The target was the C-terminal knotted domain of ketol-acid reductoisomerase (NADP(+)) from Cenarchaeum symbiosum.

Target sequence: TFKEEVETDWFGEQADLCGGSATMVVSAFETLVEAGYQPEIAYFEVLHELKLIVDMIQKYGINGMWRRVSETARYGGLTRGPMVMDSHTKERMGKVLKEIQDGTFNEEWVSSYRKDGRDAFDKYMKELDSHQIEQVGRKMRKMMWPD

Starting minibinder: SKPEATKADVEEVARLYGQFEDGADKNEIVRQLRAINERFFDSAAVQELADEASDPDVDDDVQELLIAKIFKLLMARMFGDASDEDDELYLRLR

Here is the predicted structure of the unmutated complex.
């Protein structure tokens, strides 16, 4: 139905595809850099290698991906993934969906737009533009695709 | 004695990875990454990964993972102080 299409679309983009993925990438990058690892390597690991893993999941399924990665990656991923993304993560995803279903998100968004228009984004996006991950990312993308 | 990698050499390695993502011939990408390793580092770990990636029977998606790991090892040497011992441990534990 149209309702199902809208609600699943909003949920996916907020919790998984756009919001969740970007925040996870930034958080992983920050964790590595704060521990002293090279920012370029951190950027490559948390973003460019992630793409390869997602492609494998799409092509072969989740267990297909596990069978193709190294045994260390398999053990570490299977045991540490649920520690990082635990039952609290699912609870929070449930709250995100509930607010979509009951209109809370829509009311918040409409109210924000009426008050501030596009300025509502400026605070978040300006902070991200100055973040080290974006500085490193611009440098890496220019080197990878100089045109 | 091996020359030190310059900023231009780092940019060349990054450009090779961009070409790989754009669908360039993966065997050619491996060959060029191997040549960079031979010129600057002689990393045995990179040579081993390149040999695996050059195996004609290698799974296409596994080859892509190997290319990404070769790139990571080369960047670690170009930006930091990665050693032969670090690379060997990485291979054993990966």
């Amino acid at each position: 139905t149209f309702k199902e299409e809208v609600e699943t679309d909003w949920f996916g983009e907020q919790a998984d595809l756009c919001g969740g993925s970007a925040t996870m990438v930034v958080s992983a990058f920050e964790t590595l850099v704060e521990a002293g690892y090279q920012p370029e390597i951190a950027y490559f690991e948390v973003l460019h290698e992630l793409k390869l893993i997602v492609d494998m999941i799409q092509k072969y399924g989740i267990n297909g991906m596990w069978r193709r990665v190294s045994e260390t990656a398999r053990y570490g991923g299977l045991t540490r993934g649920p520690m990082v993304m635990d039952s609290h993560t699912k609870e929070r995803m449930g709250k995100v969906l509930k607010e979509i279903q009951d209109g809370t998100f829509n009311e918040e968004w409409v109210s924000s737009y009426r008050k501030d228009g596009r300025d509502a984004f400026d605070k978040y996006m300006k902070e991200l533009d100055s973040h080290q991950i974006e500085q490193v990312g611009r440098k890496m993308r220019k080197m990878m695709w100089p045109d | 004695s091996k020359p030190e990698a310059t900023k231009a050499d780092v940019e060349e390695v990054a450009r090779l990875y961009g070409q790989f993502e754009d669908g360039a011939d993966k065997n050619e990408i491996v060959r060029q990454l191997r040549a960079i390793n031979e010129r600057f580092f002689d990393s045995a770990a990179v040579q081993e990964l390149a040999d695996e990636a050059s195996d004609p029977d290698v799974d296409d998606d596994v080859q892509e993972l190997l290319i990404a790991k070769i790139f990571k090892l080369l960047m670690a040497r170009m930006f930091g102080d990665a050693s032969d011992e670090d690379d060997e441990l990485y291979l054993r534990l990966r």

All structures and binding outcomes here were predicted by computation, not measured.

The first round tried A68S, which ranked slightly lower than the starting design. Ala68, on binder helix 4, had rested against target Phe44 and Glu49. Serine made a hydrogen bond to Glu49 but gave up that packing, and binder Lys69 lost its salt bridge to the same glutamate. The hydroxyl apparently did not repay what it displaced, so the starting design remained the current lead.

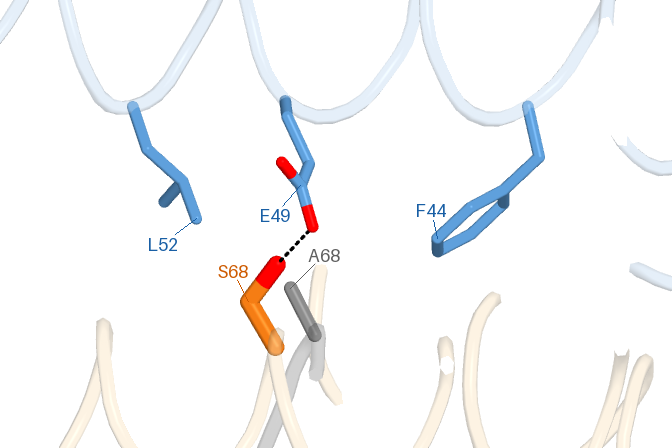
The A68S swap beside target Phe44, Glu49 and Leu52, with the old side chain in gray, the new one in orange and target residues in blue. Throughout, dashed lines are the polar contacts of just the one model drawn; the discussion ignores those that don't recur across predictions.

D59E+F79L+D81G gave a predicted gain and became the current lead. In a binder loop, the longer Glu59 kept the salt bridge to target Arg68 and also lay against that residue. Leu79 on helix 4 met target Gln38 and Glu40 as phenylalanine had, while loop position 81 only grazed Gln38 before and after. The added packing at Arg68 may have helped, but the three swaps were not tested separately.

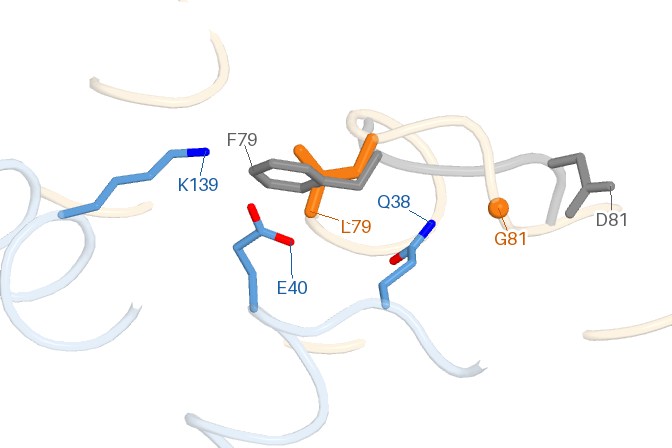
F79L and D81G near target Gln38, Glu40 and Lys139.

E59V+K72H produced a large predicted loss and was dropped. Binder Glu59 had paired with target Arg68, while Lys72 on helix 4 had lain across target Ile41 and Phe44 and formed salt bridges to Glu45 and Glu49. The variant could not be placed reliably on the target, leaving its contacts unknown. Valine is uncharged and histidine mostly so, which made lost charge pairing at either site a plausible cause.

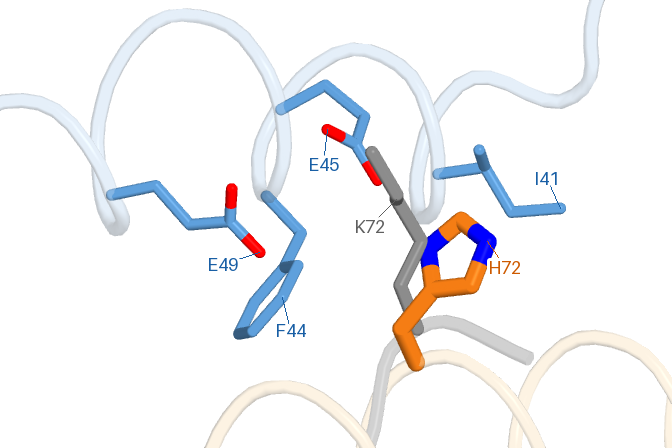
K72H with target Ile41, Phe44, Glu45 and Glu49.

E64K outperformed the current lead in silico and was carried forward. This helix 4 position only brushed target Leu52 with either side chain, so direct contacts did not explain the result. A positive charge may have better suited a helix facing the target's acidic Glu45 and Glu49.

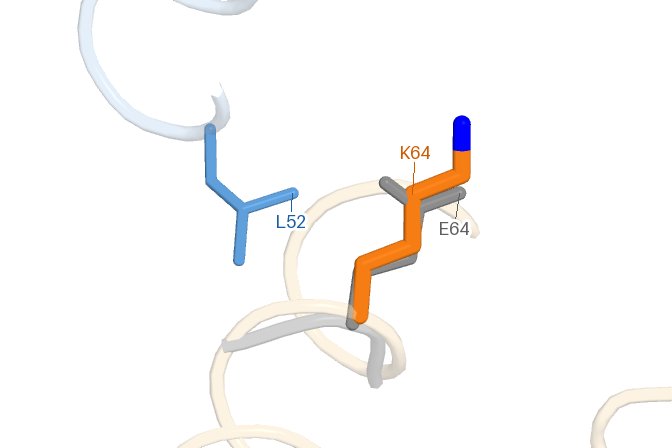
E64K next to target Leu52.

K7Q left the ranking about level and was not kept. Lys7 on binder helix 1 had no stable partner on the target, and glutamine just reached target Met143. Binder Val10 gained packing against that methionine, while binder Glu59, Asp61 and Val62 lost contacts with target Tyr60, Met56 and Arg68, respectively.

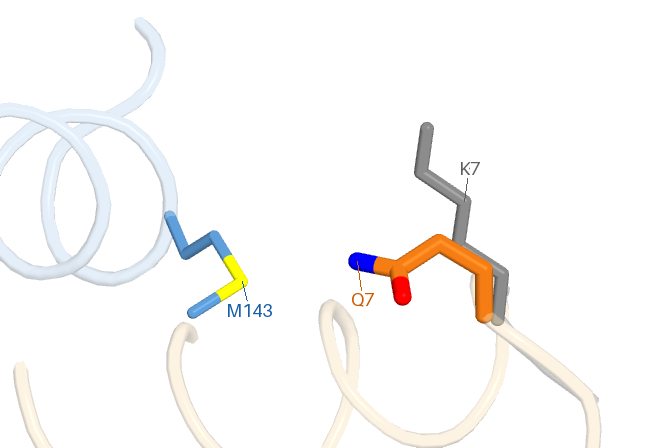
K7Q near target Met143.

K7Q+F71V ranked slightly higher, and both swaps entered the current lead. Phe71 on helix 4 had touched target Phe44 and Met144, whereas valine kept only Phe44. Binder Met75, however, gained packing against target Ile41 and Phe44, as did binder Tyr17 against target His48. Since K7Q alone had been neutral, F71V was the likelier contributor, perhaps because a smaller side chain let its neighbours settle closer.

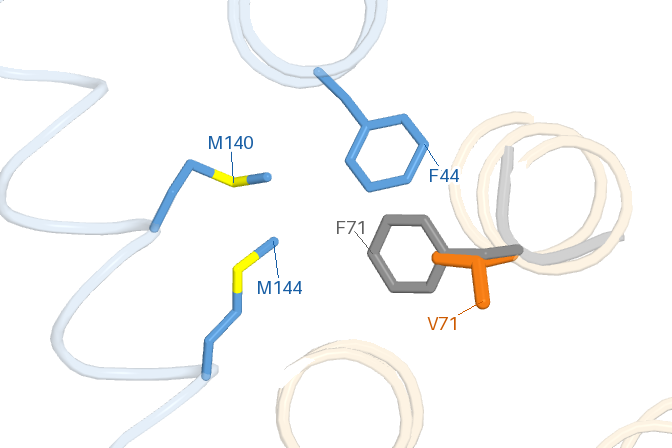
F71V among target Phe44, Met140 and Met144.

A24G made no appreciable difference to the prediction and was set aside. Neither residue at this binder loop position held a lasting contact with the target. Elsewhere, binder Phe20 met target Leu52 and binder Glu21 hydrogen-bonded to target His48, while binder Leu79 lost its packing against target Gln38.

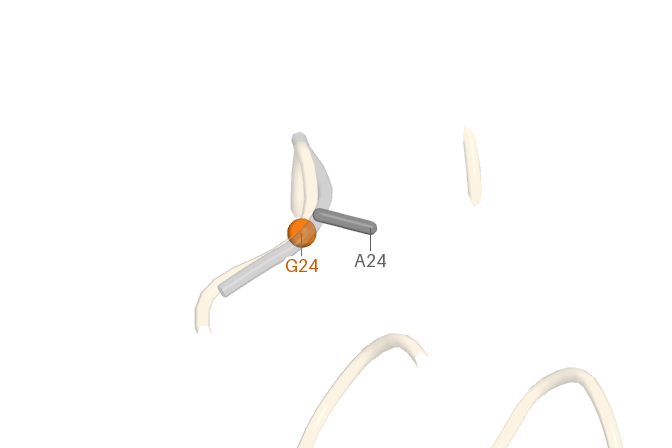
The A24G swap, with no target residue close enough to be drawn.

The next round, D22A+Q47L+M78I, also ranked alongside the current lead, which stayed in place. Alanine removed the hydrogen bond from Asp22 on helix 1 to target Trp145. Binder positions 47 and 78, on helices 3 and 4, did not engage the target in either form. That hydrogen bond therefore seemed dispensable, at least in this combination.

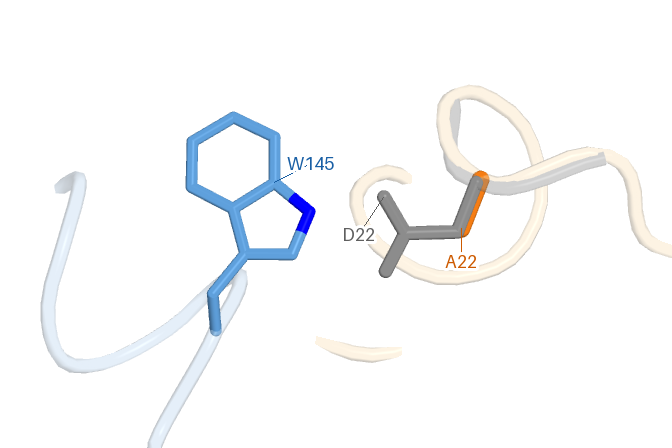
D22A beside target Trp145.

A68L ranked far lower and was discarded. Leucine retained alanine's contacts with target Phe44 and Glu49 and extended to His48 and Leu52. Yet binder Lys72 lost both its packing against Phe44 and its salt bridge to Glu49, and binder Met75 came away from target Ile41. The extra bulk probably disturbed the seating of helix 4, showing how one residue can touch more of the target at its neighbours' expense.

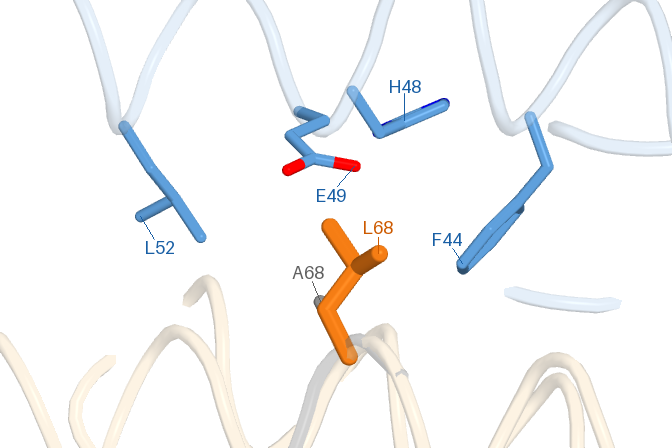
A68L amid target Phe44, His48, Glu49 and Leu52.

A68L+L79S+L93S likewise underperformed by a wide margin in silico. Leu68 again reached target Leu52, and binder Met75 again lost target Ile41. Ser79 hydrogen-bonded to target Gln38 but lacked leucine's packing there and at Glu40, while Ser93 on helix 5 lost the backbone hydrogen bond to target Thr72. A68L had caused a large loss alone, so the cost of the serines could not be judged. None of these swaps was retained.

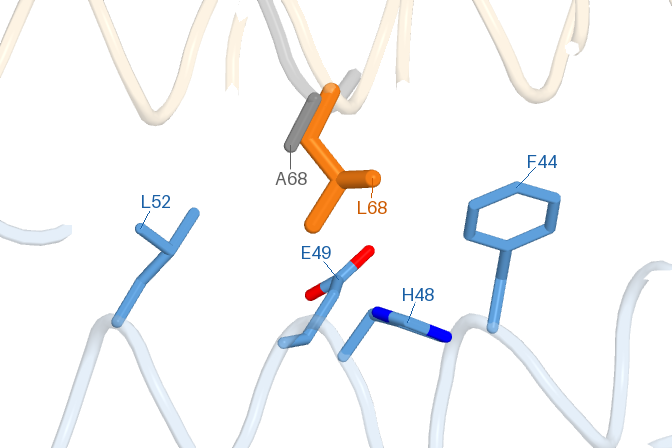
A68L in the triple variant, with target Phe44, His48, Glu49 and Leu52.

D22V brought a predicted loss and was not adopted. Valine merely skimmed target Trp145 where aspartate had made a hydrogen bond, and binder Leu65 lost its contacts with target Leu52 and Met56. The earlier alanine variant had shed the same bond without penalty. The likelier problem was thus valine's branched shape, which is less favourable in a helix.

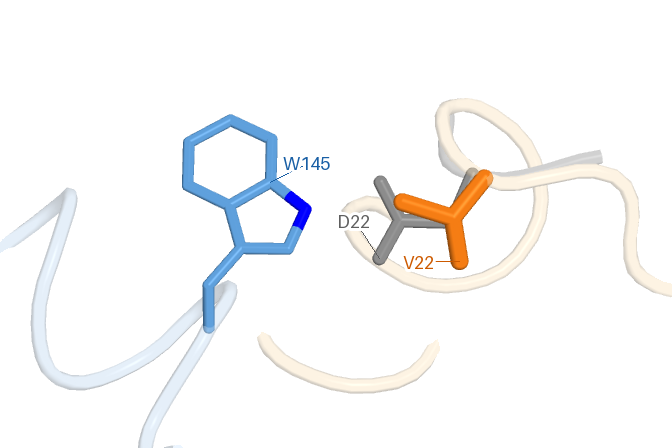
D22V next to target Trp145.

With G18I, the design fell far below the current lead in the ranking. Gly18 on helix 1 had approached target Trp145 closely enough for a backbone hydrogen bond. Isoleucine replaced that bond with packing against Met144 and Trp145, while binder Ala14, Tyr17 and Glu21 lost their packing against target Met143, Met144 and Trp145, respectively. A bulky side chain seemed to wedge the helix away from this stretch, and glycine stayed.

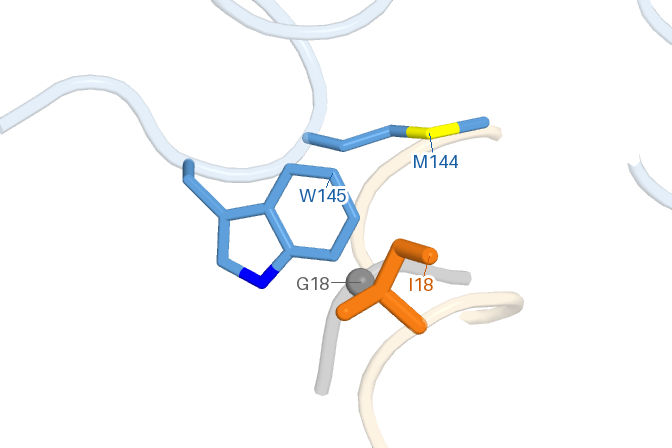
G18I with target Met144 and Trp145.

V10L yielded a slight predicted gain and joined the current lead. Valine on helix 1 had scarcely reached target Met143, but the longer leucine packed against it. Here the added carbon probably closed a small gap beside a flexible, nonpolar side chain.

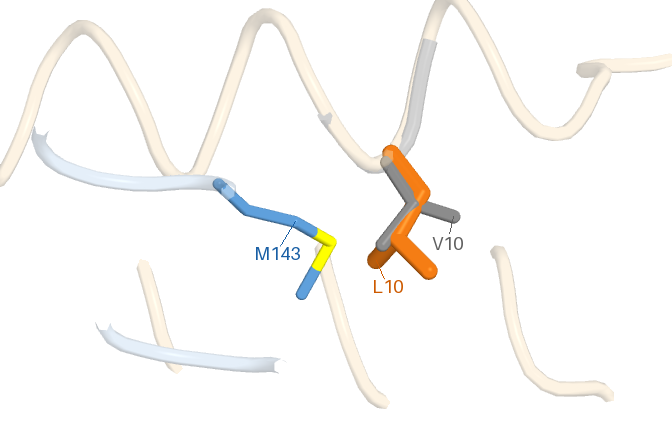
V10L beside target Met143.

L65V+M75V underperformed in silico and was dropped. Both swaps shortened nonpolar side chains on helix 4. Position 65 kept target Leu52 but lost Met56, and position 75 kept target Ile41 but lost Phe44 and Met140. Thinner coverage of this hydrophobic surface was a likely cause, although the share of each swap was unresolved.

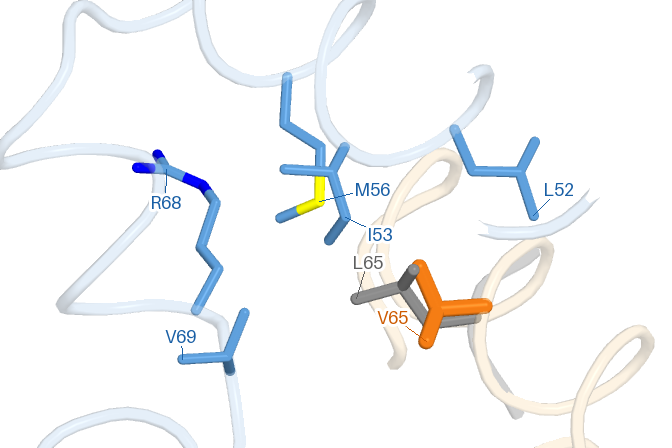
L65V near target Leu52, Ile53, Met56, Arg68 and Val69.

R15F+M75L was roughly neutral in the prediction, leaving the current lead unchanged. Phenylalanine on helix 1 leaned on target Pro146 as arginine had, suggesting that this contact did not require a charge. Leu75 made only glancing contact with target Ile41 and Met140, and binder Lys72 lost its salt bridge to target Glu49. The contacts did not reveal why these losses were tolerated.

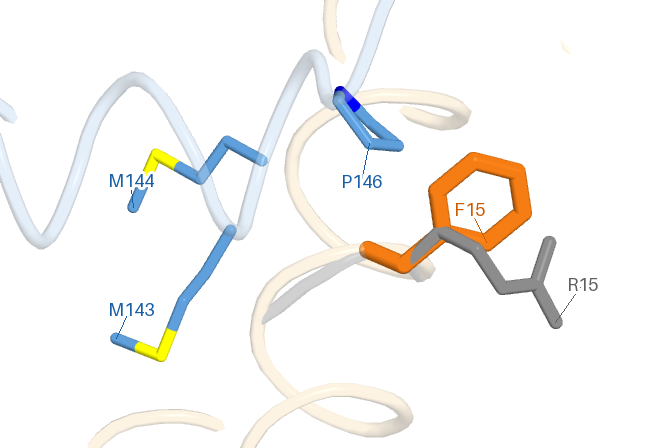
R15F alongside target Met143, Met144 and Pro146.

L79N ranked lower, so leucine was retained. Binder Leu79 had made a backbone hydrogen bond to target Gln38 and nestled against Gln38, Glu40 and Ile41. Asparagine still bonded to and touched Gln38 but lost the other two. A polar amide appeared to be a poor substitute for broader nonpolar packing.

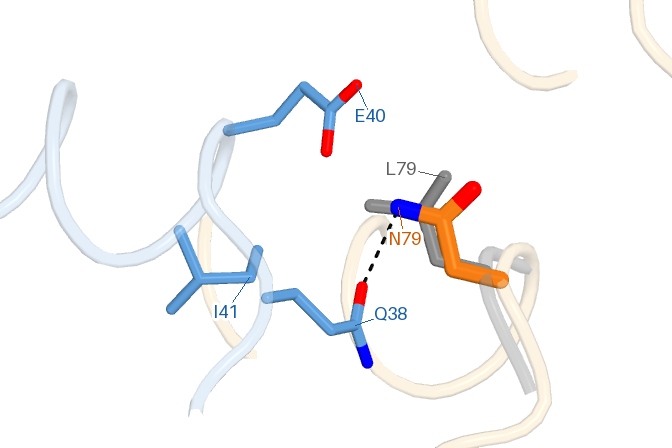
L79N with target Gln38, Glu40 and Ile41.

Q7K+Q63L gave no clear predicted change and was not carried forward. Restoring binder Lys7 removed only a faint contact with target Met143, and position 63 on helix 4 had no consistent target partner as either residue. This agreed with the earlier sign that position 7 mattered little.

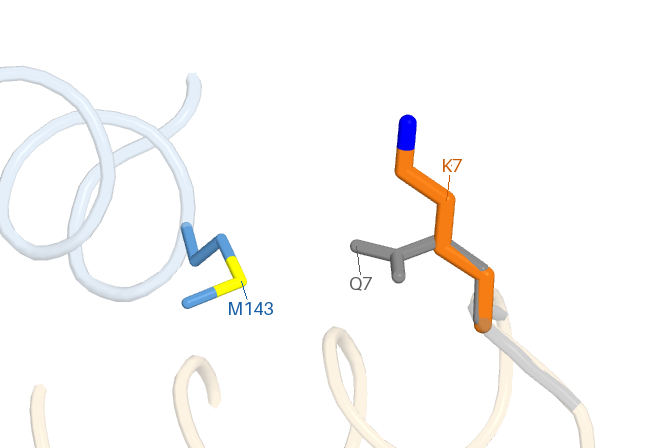
Q7K near target Met143.

L93T outperformed the current lead in silico and replaced it. Both leucine and threonine at this helix 5 position made a backbone hydrogen bond to target Thr72, so the contacts offered no explanation for the gain.

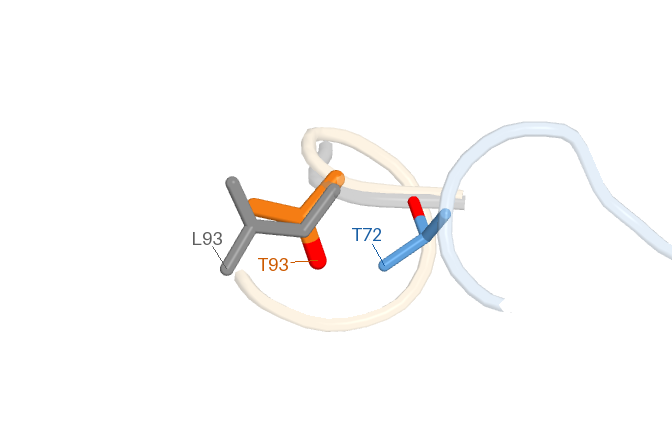
L93T beside target Thr72.

V71T+T93R ranked about the same and was set aside. Binder Thr71, similar to valine in size and shape, preserved the packing against target Phe44. Binder Arg93 kept the bond to target Thr72, consistent with a backbone interaction that can accommodate quite different side chains.

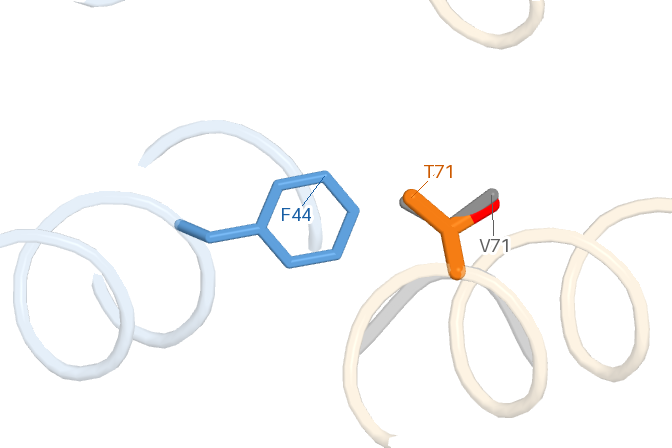
V71T next to target Phe44.

The best design overall was the one from the L93T round. It carried K7Q+V10L+D59E+E64K+F71V+F79L+D81G+L93T, ranked far higher than the start and had a confidently predicted interface.

Final sequence: SKPEATQADLEEVARLYGQFEDGADKNEIVRQLRAINERFFDSAAVQELADEASDPDVEDDVQKLLIAKIVKLLMARMLGGASDEDDELYLRTR

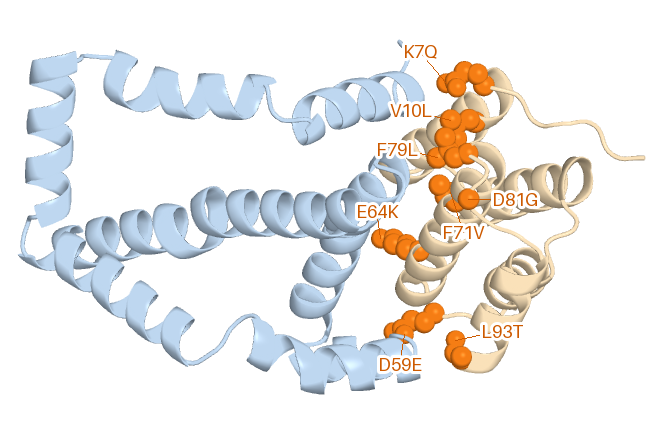
The whole final complex, with the target in pale blue, the binder in pale orange and side chains that differ from the start as orange spheres.

For this target, the predictions favored a binder whose helix 4 laid nonpolar side chains over target Ile41, Phe44, Leu52 and Met56. Binder Leu65, Met75 and Leu79 supplied the reach, with leucine also tolerated at 75 in a paired swap. Position 68 did best as alanine, and a compact valine or threonine served at 71. Complementary charges bordered this patch: binder Glu59 met target Arg68, binder Asp61 met target Lys59, and binder Lys69 and Lys72 met target Glu49 and Glu45. Lysine at 64 and threonine at 93 were also favored, for reasons the contacts left open.

On helix 1, the predictions favored a close fit along the target segment from Met143 to Pro146, with binder Leu10 reaching Met143 and binder Gly18 leaving room for Trp145. Binder Tyr17 and Glu21 extended that surface to target Phe44, His48 and Lys51. The changes to avoid, by these predictions, were bulk at binder positions 18 and 68, valine at 22, asparagine at 79, shortening 65 and 75 together, and removing the charges at 59 and 72 together.